# Changes to a nanobody against a PAS domain-containing protein

Target, a PAS domain-containing protein from Pseudomonadota: MGEETFHPDTRALLAYGRALAGAPGATPKKGGADQVLERLFVIERTKEGRMPIRTFGQDLVKVFGRDLREHDFARFFLAPDLALMNALIDASAAAGEPAIARVTAETVCGRKLGAEILLTPLKIDATLGNRYLGLFQALGGEHFLGGRNVQFLRLGSLHPPAAKTPKAMRLVVVND

Starting nanobody, numbered sequentially along its chain: EVQLVESGGGLVQAGGSLRLSCVASGITSSRFFWAWYRQPPGNERDWVATIGLSGTRLADSVKGRFTVSRDNAKNTLYLQMNSLEPEDTATYYCWDFILVIWGQGTLVTVSS

Backbone model:
């Protein structure tokens, strides 16, 4: 899957995360900043495997139907998907570069929304070593949720960093 | 240890101006989003201004009177406040989205 197929705001944050990793002081190009801010979040990975959400934009409250402060991001994924998400985050951390997952967000009543989740490590600063900046980018259809809680995130595909590893070692997984 | 320290508050007459500063000490502050909030006496914190990826945003109540800017080399966020009104009286806080930290605040009092 080429980068051209990601949402423009996902691509903008992907570029920013790469610049942050490779060129300290780089600033992202102009985009929809007000809308991007409301879709951002920060998670922290604990040694116990939890991923508390430390801060989040208001659009996530609209999607998940609740205050996300200190909620465990890992709990949105069922067991095989969580293992794959951890592998994706490990690849991102090892490369120091962003990774992307395409997911289906599901409500308690069975409504579904396609989305992209970008995660990028913040470990370039020692005080941010276990933290990741995230983007939750809906791919349309938000109004079909009807204000219902998204309860689960199901993996569709994983897009690890294209760092200097051989192509055969990159992880791409499609869950349907 | 990273801290945000606001300064520049004080007592000012209505119609006057103040410039607030927020300096990040310790580790380099976020290059994503910095914000100013204010807490009027007896009220909750209200958003005032943000500087981020695409530039700046200001609350409707301060547009045309306040300007937000930053100096990344000095790790400093600024709030220029002009044409101050008594309703602008509040403790002003800066906030960093990435570090998830607040400053201790600086009091602005606008007398009529």
């Amino acid at each position: 899957m080429g980068e051209e197929t990601f949402h423009p705001d996902t691509r903008a944050l992907l570029a920013y995360g790469r610049a942050l990793a490779g060129a300290p002081g780089a600033t992202p190009k102009k985009g929809g900043a007000d809308q991007v801010l409301e879709r951002l979040f920060v998670i922290e990975r604990t040694k116990e495997g939890r991923m508390p959400i430390r801060t989040f934009g208001q659009d996530l409250v609209k999607v998940f139907g609740r205050d996300l402060r200190e909620h465990d991001f890992a709990r949105f994924f069922l067991a095989p998907d969580l293992a794959l998400m951890n592998a994706l985050i490990d690849a991102s951390a090892a490369a120091g570069e962003p990774a992307i997952a395409r997911v289906t967000a599901e409500t308690v009543c069975g409504r579904k929304l396609g989305a992209e989740i970008l995660l990028t490590p913040l470990k370039i600063d020692a005080t941010l070593g276990n933290r990741y900046l995230g983007l939750f980018q809906a791919l349309g259809g938000e109004h079909f949720l009807g204000g219902r809680n998204v309860q689960f995130l199901r993996l569709g595909s994983l897009h690890p960093p294209a760092a200097k590893t051989p192509k055969a070692m990159r992880l791409v997984v499609v869950n349907d | 240890e990273v801290q945000l320290v606001e300064s520049g508050g004080g007592l000012v007459q209505a119609g006057g101006s103040l410039r607030l500063s927020c300096v990040a000490s310790g580790i380099t502050s976020s290059r994503f989003f910095w914000a100013w909030y204010r807490q009027p006496p007896g009220n909750e914190r209200d958003w005032v201004a943000t500087i981020g990826l695409s530039g700046t945003r200001l609350a409707d109540s301060v547009k045309g009177r306040f300007t937000v800017s930053r100096d990344n080399a000095k790790n400093t966020l600024y709030l220029q406040m002009n044409s101050l009104e008594p309703e602008d009286t509040a403790t002003y806080y800066c906030w960093d989205f990435i570090l998830v930290i607040w400053g201790q605040g600086t009091l602005v009092t606008v007398s009529s």

All structures and binding outcomes described here were predicted by a model, and none was measured.

## Round 1: F33W + S54Y

The binder's F33, in CDR1, lay against target L37 and L40, while its S54, in CDR2, hydrogen-bonded to the backbone of target G31. With both enlarged, the variant ranked about level with the starting design, which remained the incumbent.

W33 kept both leucines and also reached target L13 and Y16. Y54 exchanged the hydrogen bond for contact with target A33 and V36. Covering more nonpolar surface brought no net predicted benefit.

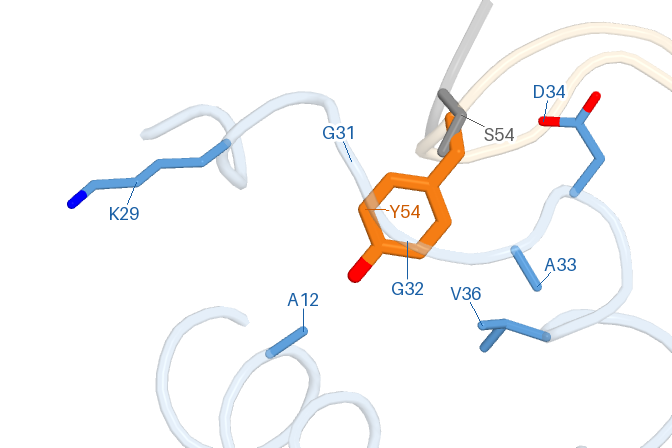
S54Y is shown near target G31, A33 and V36, with the old side chain gray, the new one orange and target residues blue. The close-ups each come from a single predicted structure, whose polar contacts are dashed; only those that persist from model to model count as bonds in the text.

## Round 2: R31P + L99I

In CDR1, R31 made a backbone hydrogen bond to target Y16. In CDR3, L99 touched target L128 and made a backbone hydrogen bond to target R131. Predicted affinity was essentially unchanged, and the incumbent stayed.

P31 had no lasting contact with the target, and I99 kept only the backbone bond. The lost contacts therefore seemed dispensable at this stage.

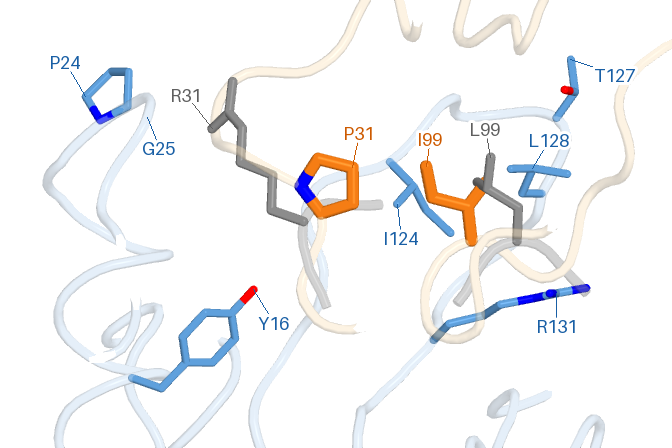
L99I and R31P are shown with target Y16, L128 and R131.

## Round 3: F33K + L99F

Lysine replaced the binder ring that rested on target L37 and L40, and phenylalanine replaced the binder leucine beside target L128. The variant ranked about the same as the incumbent and was set aside.

The pose shifted. K33 formed a salt bridge with target E38, F99 met target I124 while keeping its backbone bond to R131, and binder residues 53 to 55 gained backbone hydrogen bonds to target D34. These polar contacts may have offset the lost aromatic packing.

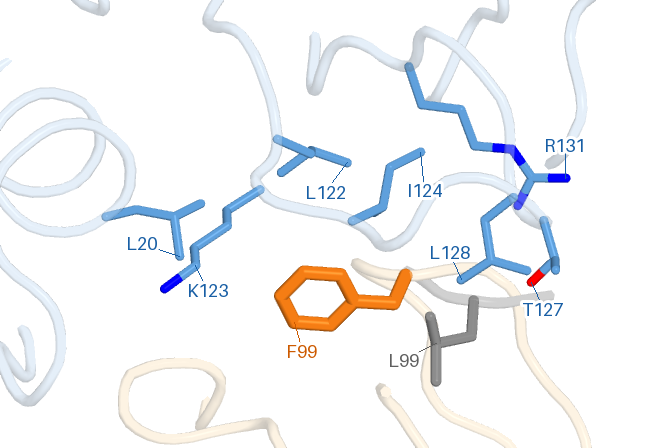
L99F is shown among target I124, L128 and R131.

## Round 4: G55S + I98L

G55 in CDR2 had no stable partner on the target, and I98 in CDR3 touched target L122. The pair of changes outperformed the incumbent in silico and was carried forward.

S55 settled against target D34 and hydrogen-bonded to it through both backbone and side chain. Binder L53 and S54 gained backbone bonds to the same aspartate, which binder F33 also touched. L98 reached target L133 as well as L122. A carboxylate can accept hydrogen bonds from several donors in a loop, which plausibly anchored CDR2, but the leucine's fit may have contributed too.

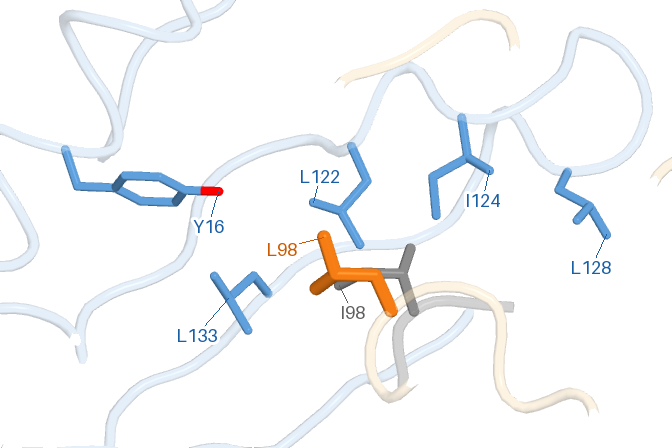
I98L is shown beside target L122 and L133.

## Round 5: T28K + G52L

The binder's T28, in CDR1, only grazed target D125, and its G52, in CDR2, only grazed target D34. Predicted affinity fell, so neither change was kept.

K28 found no regular partner. L52 leaned on target L37, but target D34 lost its backbone bonds from binder L53 and S54 and its contact with binder F33. The leucine may have displaced the loop without adequate compensation, although its effect was not separated from the lysine's.

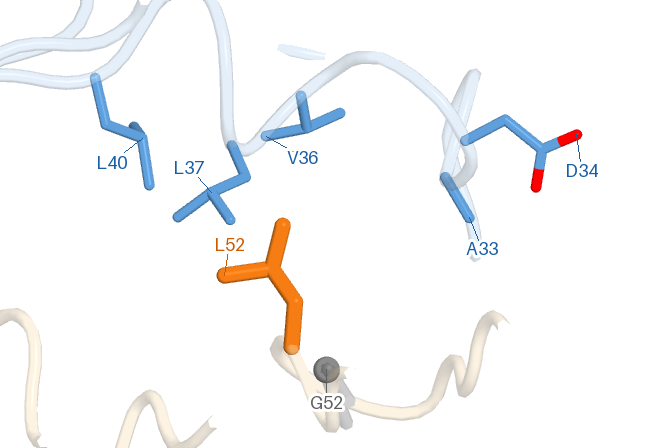
G52L is shown next to target D34 and L37.

## Round 6: S29I + V100A

S29 in CDR1 made marginal contact with target I124, and V100 in CDR3 sat against target strand residues R54 and T55. This variant ranked higher and became the incumbent.

I29 had no persistent target contact, and A100 touched only target R54. Binder F97 gained a backbone hydrogen bond to target T55, while binder F33 left target D34. A smaller side chain at position 100 may have let CDR3 approach the strand more closely, though neither change was tried alone.

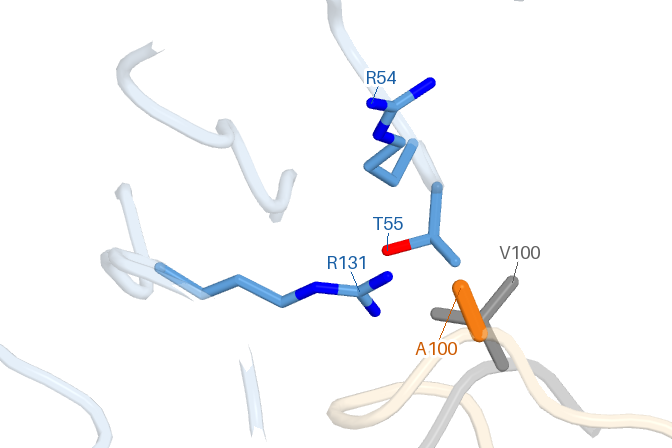
V100A is shown with target R54, T55 and R131.

## Round 7: G52N + L53N

Both changes fell in CDR2, where G52 skimmed target D34, and L53 lay against target Y16 and P28 while its backbone bonded to D34. The variant was predicted to bind far worse and was dropped.

Both asparagines gathered against target D34. N53 kept the backbone bond but lost the leucine's nonpolar contacts, and binder S55 lost its hold on D34 entirely. The amides probably disturbed the existing hydrogen bonds while removing useful hydrophobic surface.

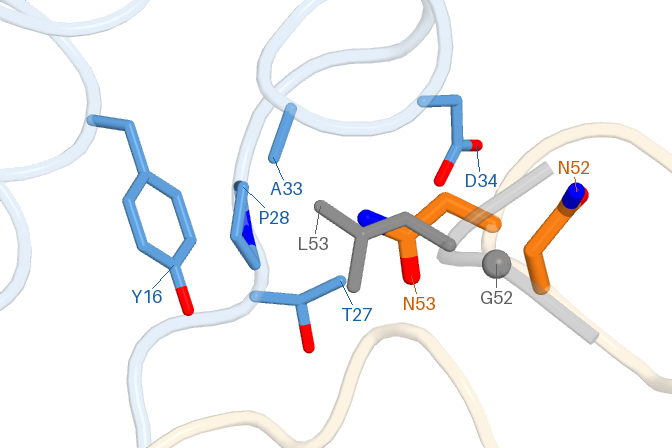
L53N and G52N are shown with target Y16, P28 and D34.

## Round 8: F32M

In the incumbent, F32 of CDR1 rested on target I124. Methionine in its place underperformed in silico, and phenylalanine was retained.

M32 contacted target Y16 and L133, as F32 had in the starting design, so the contacts alone did not explain the decline. A rigid ring may have supported the loop better than a flexible chain.

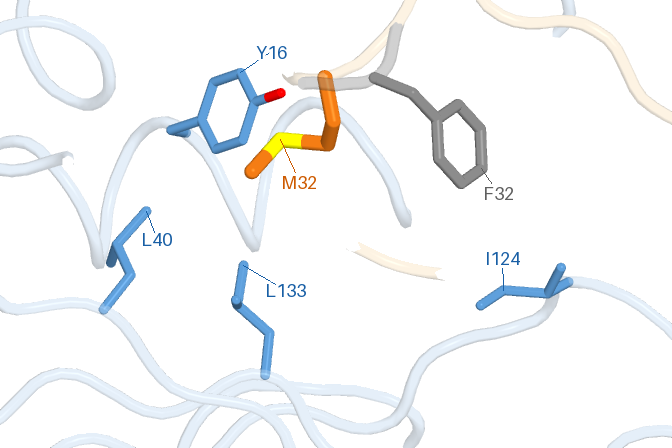
F32M is shown among target Y16, I124 and L133.

## Round 9: L53R

Arginine replaced the CDR2 leucine that touched target Y16 and P28. The variant ranked lower, leaving the incumbent in place.

R53 preserved the backbone bond to target D34 but lost both packing partners and formed no salt bridge. Binder S55 packed less closely against D34, while binder F32 gained target A33. This isolated change suggested that position 53 contributed through a nonpolar side chain as well as its backbone.

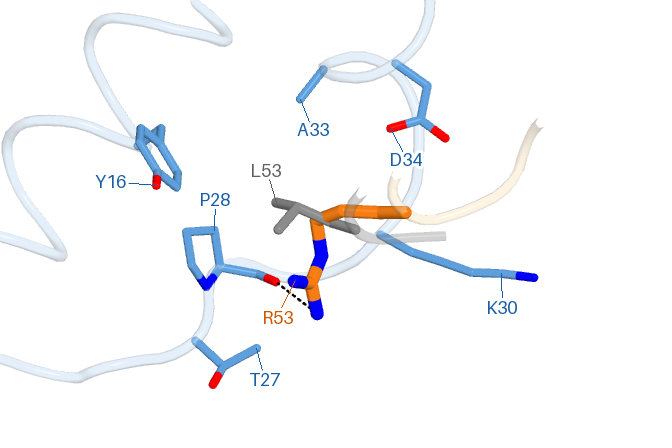
L53R is shown near target Y16, P28 and D34.

## Round 10: F33Y + G52R

The binder's F33 lay among target Y16, A33, L37 and L40, while its G52 scarcely reached target D34. Predicted affinity rose, and both changes entered the incumbent.

Y33 lay against target L37 and E38 and hydrogen-bonded to the glutamate. R52 stretched along target D34 and L37 to form a salt bridge with E38, which binder R57 gave up. Binder S30 gained packing and a hydrogen bond to the backbone of target G25, and binder F32 met target P28. Binder S54 and S55 lost some contact with D34.

Both new side chains combined a nonpolar stretch with a polar tip, which appeared to suit a helix presenting leucine beside glutamate. Neither leucine nor asparagine at position 52 had engaged E38. How the gain divided between the two changes remained unknown.

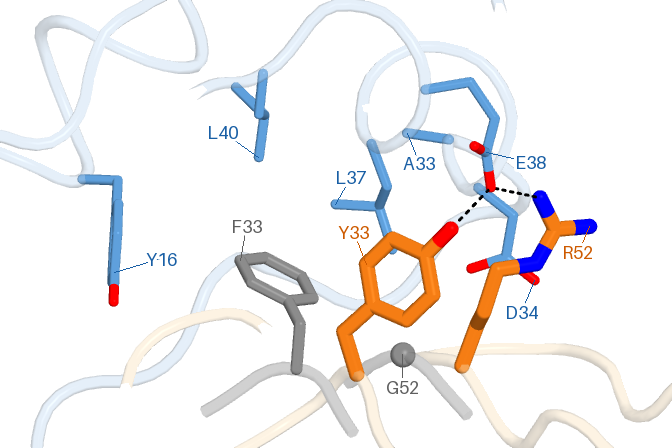
F33Y and G52R are shown with target D34, L37 and E38.

## Round 11: L98M

L98 in CDR3 now rested on target L133. The methionine variant was predicted to bind worse and was not adopted.

M98 touched target L122 as well as L133, and binder S54 regained a hydrogen bond to target D34, but binder F97 lost target V42. The longer chain may have nudged the neighboring ring from its seat, at a cost exceeding the gains.

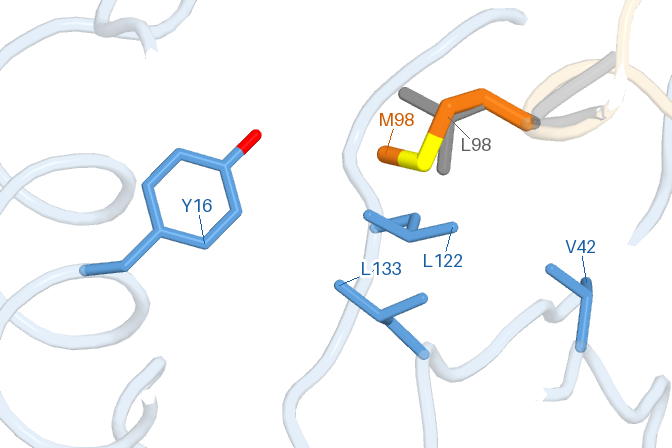
L98M is shown with target V42, L122 and L133.

## Round 12: W34Q

The binder's W34, in CDR1, had no sustained contact with the target. With glutamine there, the design ranked higher and became the incumbent.

Q34 had no such contact either, so the interface offered no explanation. An indirect effect on how the nanobody held its loops was possible.

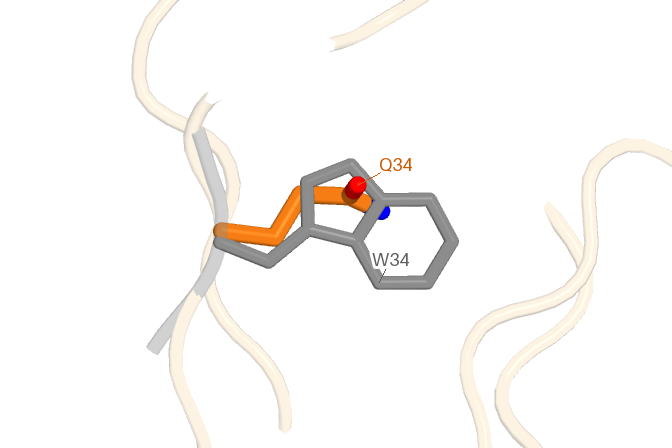
W34Q is shown with no target residue near enough to be drawn.

## Round 13: L53R + L98S

The binder's L53 touched target P28 and K30 and made a backbone bond to D34, while its L98 touched target L133. Predicted affinity fell sharply, and the incumbent stood.

The variant could not be placed reliably on the target, so its contacts were unknown. L53R had already been unfavorable alone, and removing a hydrophobic side chain from CDR3 as well probably compounded the loss.

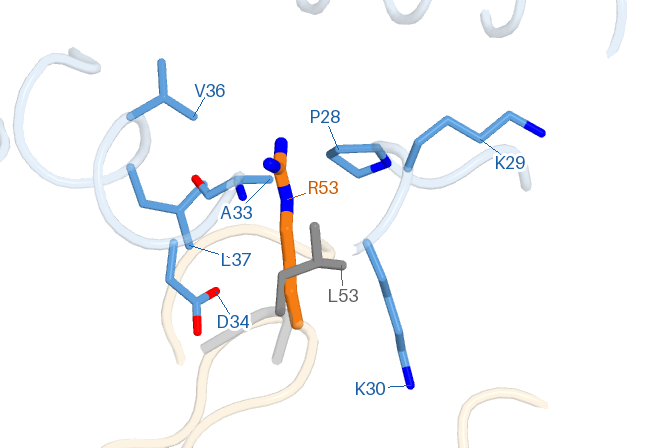
L53R is shown laid onto the incumbent's pose, near target P28, K30 and D34.

## Round 14: G26N + F97N

G26 in CDR1 brushed target I124 and D125. F97 in CDR3 nestled among target L40, F41, V42, T55 and F56, with a backbone bond to T55. The variant ranked far lower and was discarded.

No trustworthy binding arrangement emerged. Replacing the ring with a small amide on this largely hydrophobic strand surface was the likeliest cause, although the loss of glycine could also have strained CDR1.

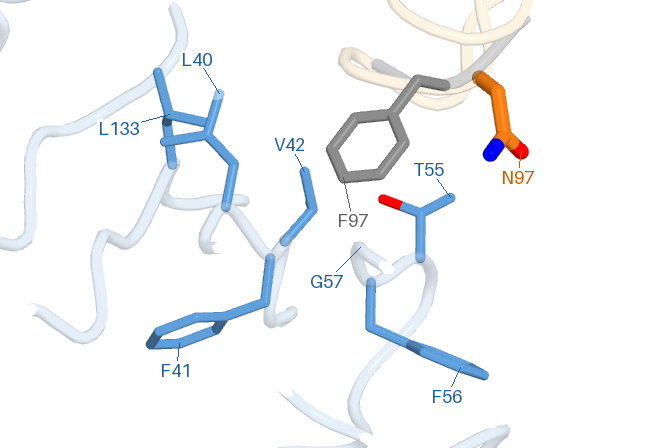
F97N is shown with target L40, F41, V42, T55 and F56.

## Round 15: T28S + L58Y

T28 in CDR1 lay at the fringe of target P24, G25 and K123, and L58 in CDR2 had no consistent target contact. The pair underperformed in silico by a wide margin and was not kept.

Neither new residue engaged the target steadily. Binder S30 lost its contacts with target G25, binder F32 exchanged target P28 for L40, and binder L53 gained target A33. This pointed to an indirect rearrangement of CDR1, but did not reveal which change caused it or why the penalty was so large.

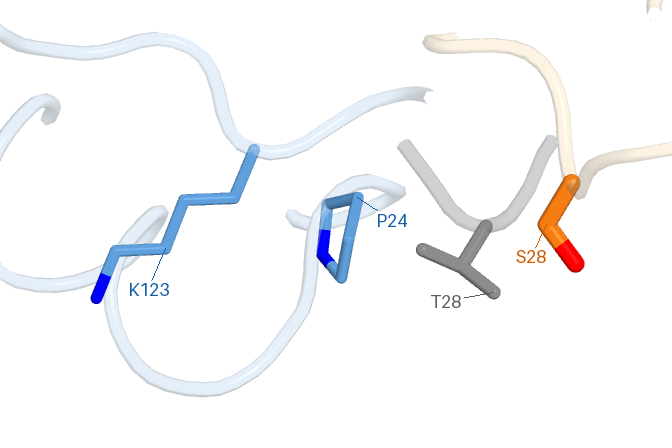
T28S is shown near target P24 and K123.

## Round 16: F97S + A100S

Serines replaced two CDR3 residues: F97, seated on target L40, F41, V42, T55 and F56, and A100, which touched target R54. The result was predicted to bind far worse, and the incumbent was retained.

The model found no dependable placement for this variant. As in round 14, a small polar residue probably could not substitute for the ring, though in both cases a second change came with it.

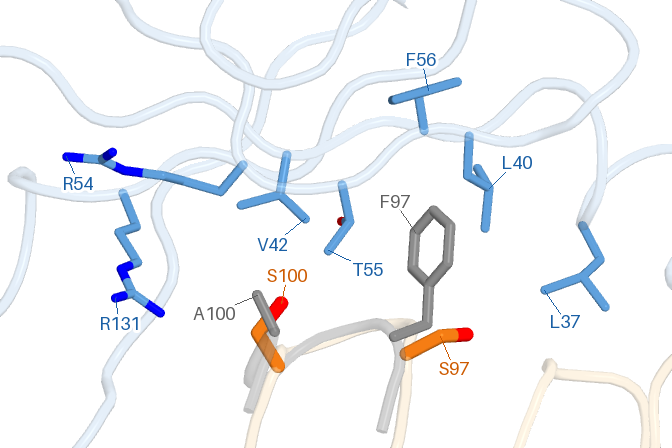
F97S and A100S are shown with target L40, V42, R54, T55 and F56.

## The resulting design

The best design overall carried S29I + F33Y + W34Q + G52R + G55S + I98L + V100A. It ranked far higher than the starting nanobody, and its interface was predicted with confidence.

Its sequence was: EVQLVESGGGLVQAGGSLRLSCVASGITISRFYQAWYRQPPGNERDWVATIRLSSTRLADSVKGRFTVSRDNAKNTLYLQMNSLEPEDTATYYCWDFLLAIWGQGTLVTVSS

In that model, binder I29 touched target L20, binder W95 touched target T55, and binder L99 touched target I124. The framework also took part, with V2 lying against target D125 and L128 and making a backbone bond to D125.

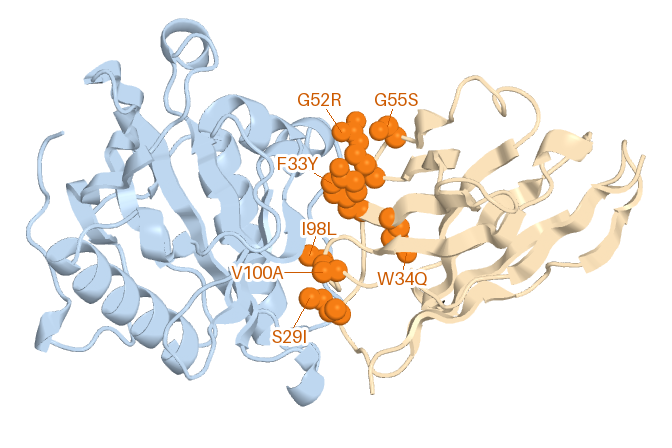
The whole complex is shown with the target pale blue, the binder pale orange and side chains that differ from the start as orange spheres.

## What this target wanted from a binder

On the target's strands, the predictions favored a closely fitted, nonpolar CDR3. This meant an aromatic ring at binder position 97 against target L40, F41, V42 and F56, and leucine rather than methionine at 98 against target L133. A small alanine at 100 was favored together with isoleucine at 29. Position 99 tolerated other hydrophobic residues, each of which kept the backbone bond to target R131.

On the target's acidic helical face, the predictions favored hydrogen bonds from binder residues 53 to 55 to target D34, with serine at 55. They also favored tyrosine at 33 paired with arginine at 52, covering target L37 and bonding to E38. Nearby, phenylalanine at binder position 32 and leucine at 53 supplied packing against target P28. Glutamine was preferred to tryptophan at binder position 34, for no reason visible in the contacts.

The predictions argued against polar or charged replacements for binder L53, small polar residues at 97 and 98, and changes that loosened CDR2 from target D34 or CDR1 from target G25. Both pairs that altered binder T28 also ranked lower, though that position was never changed alone.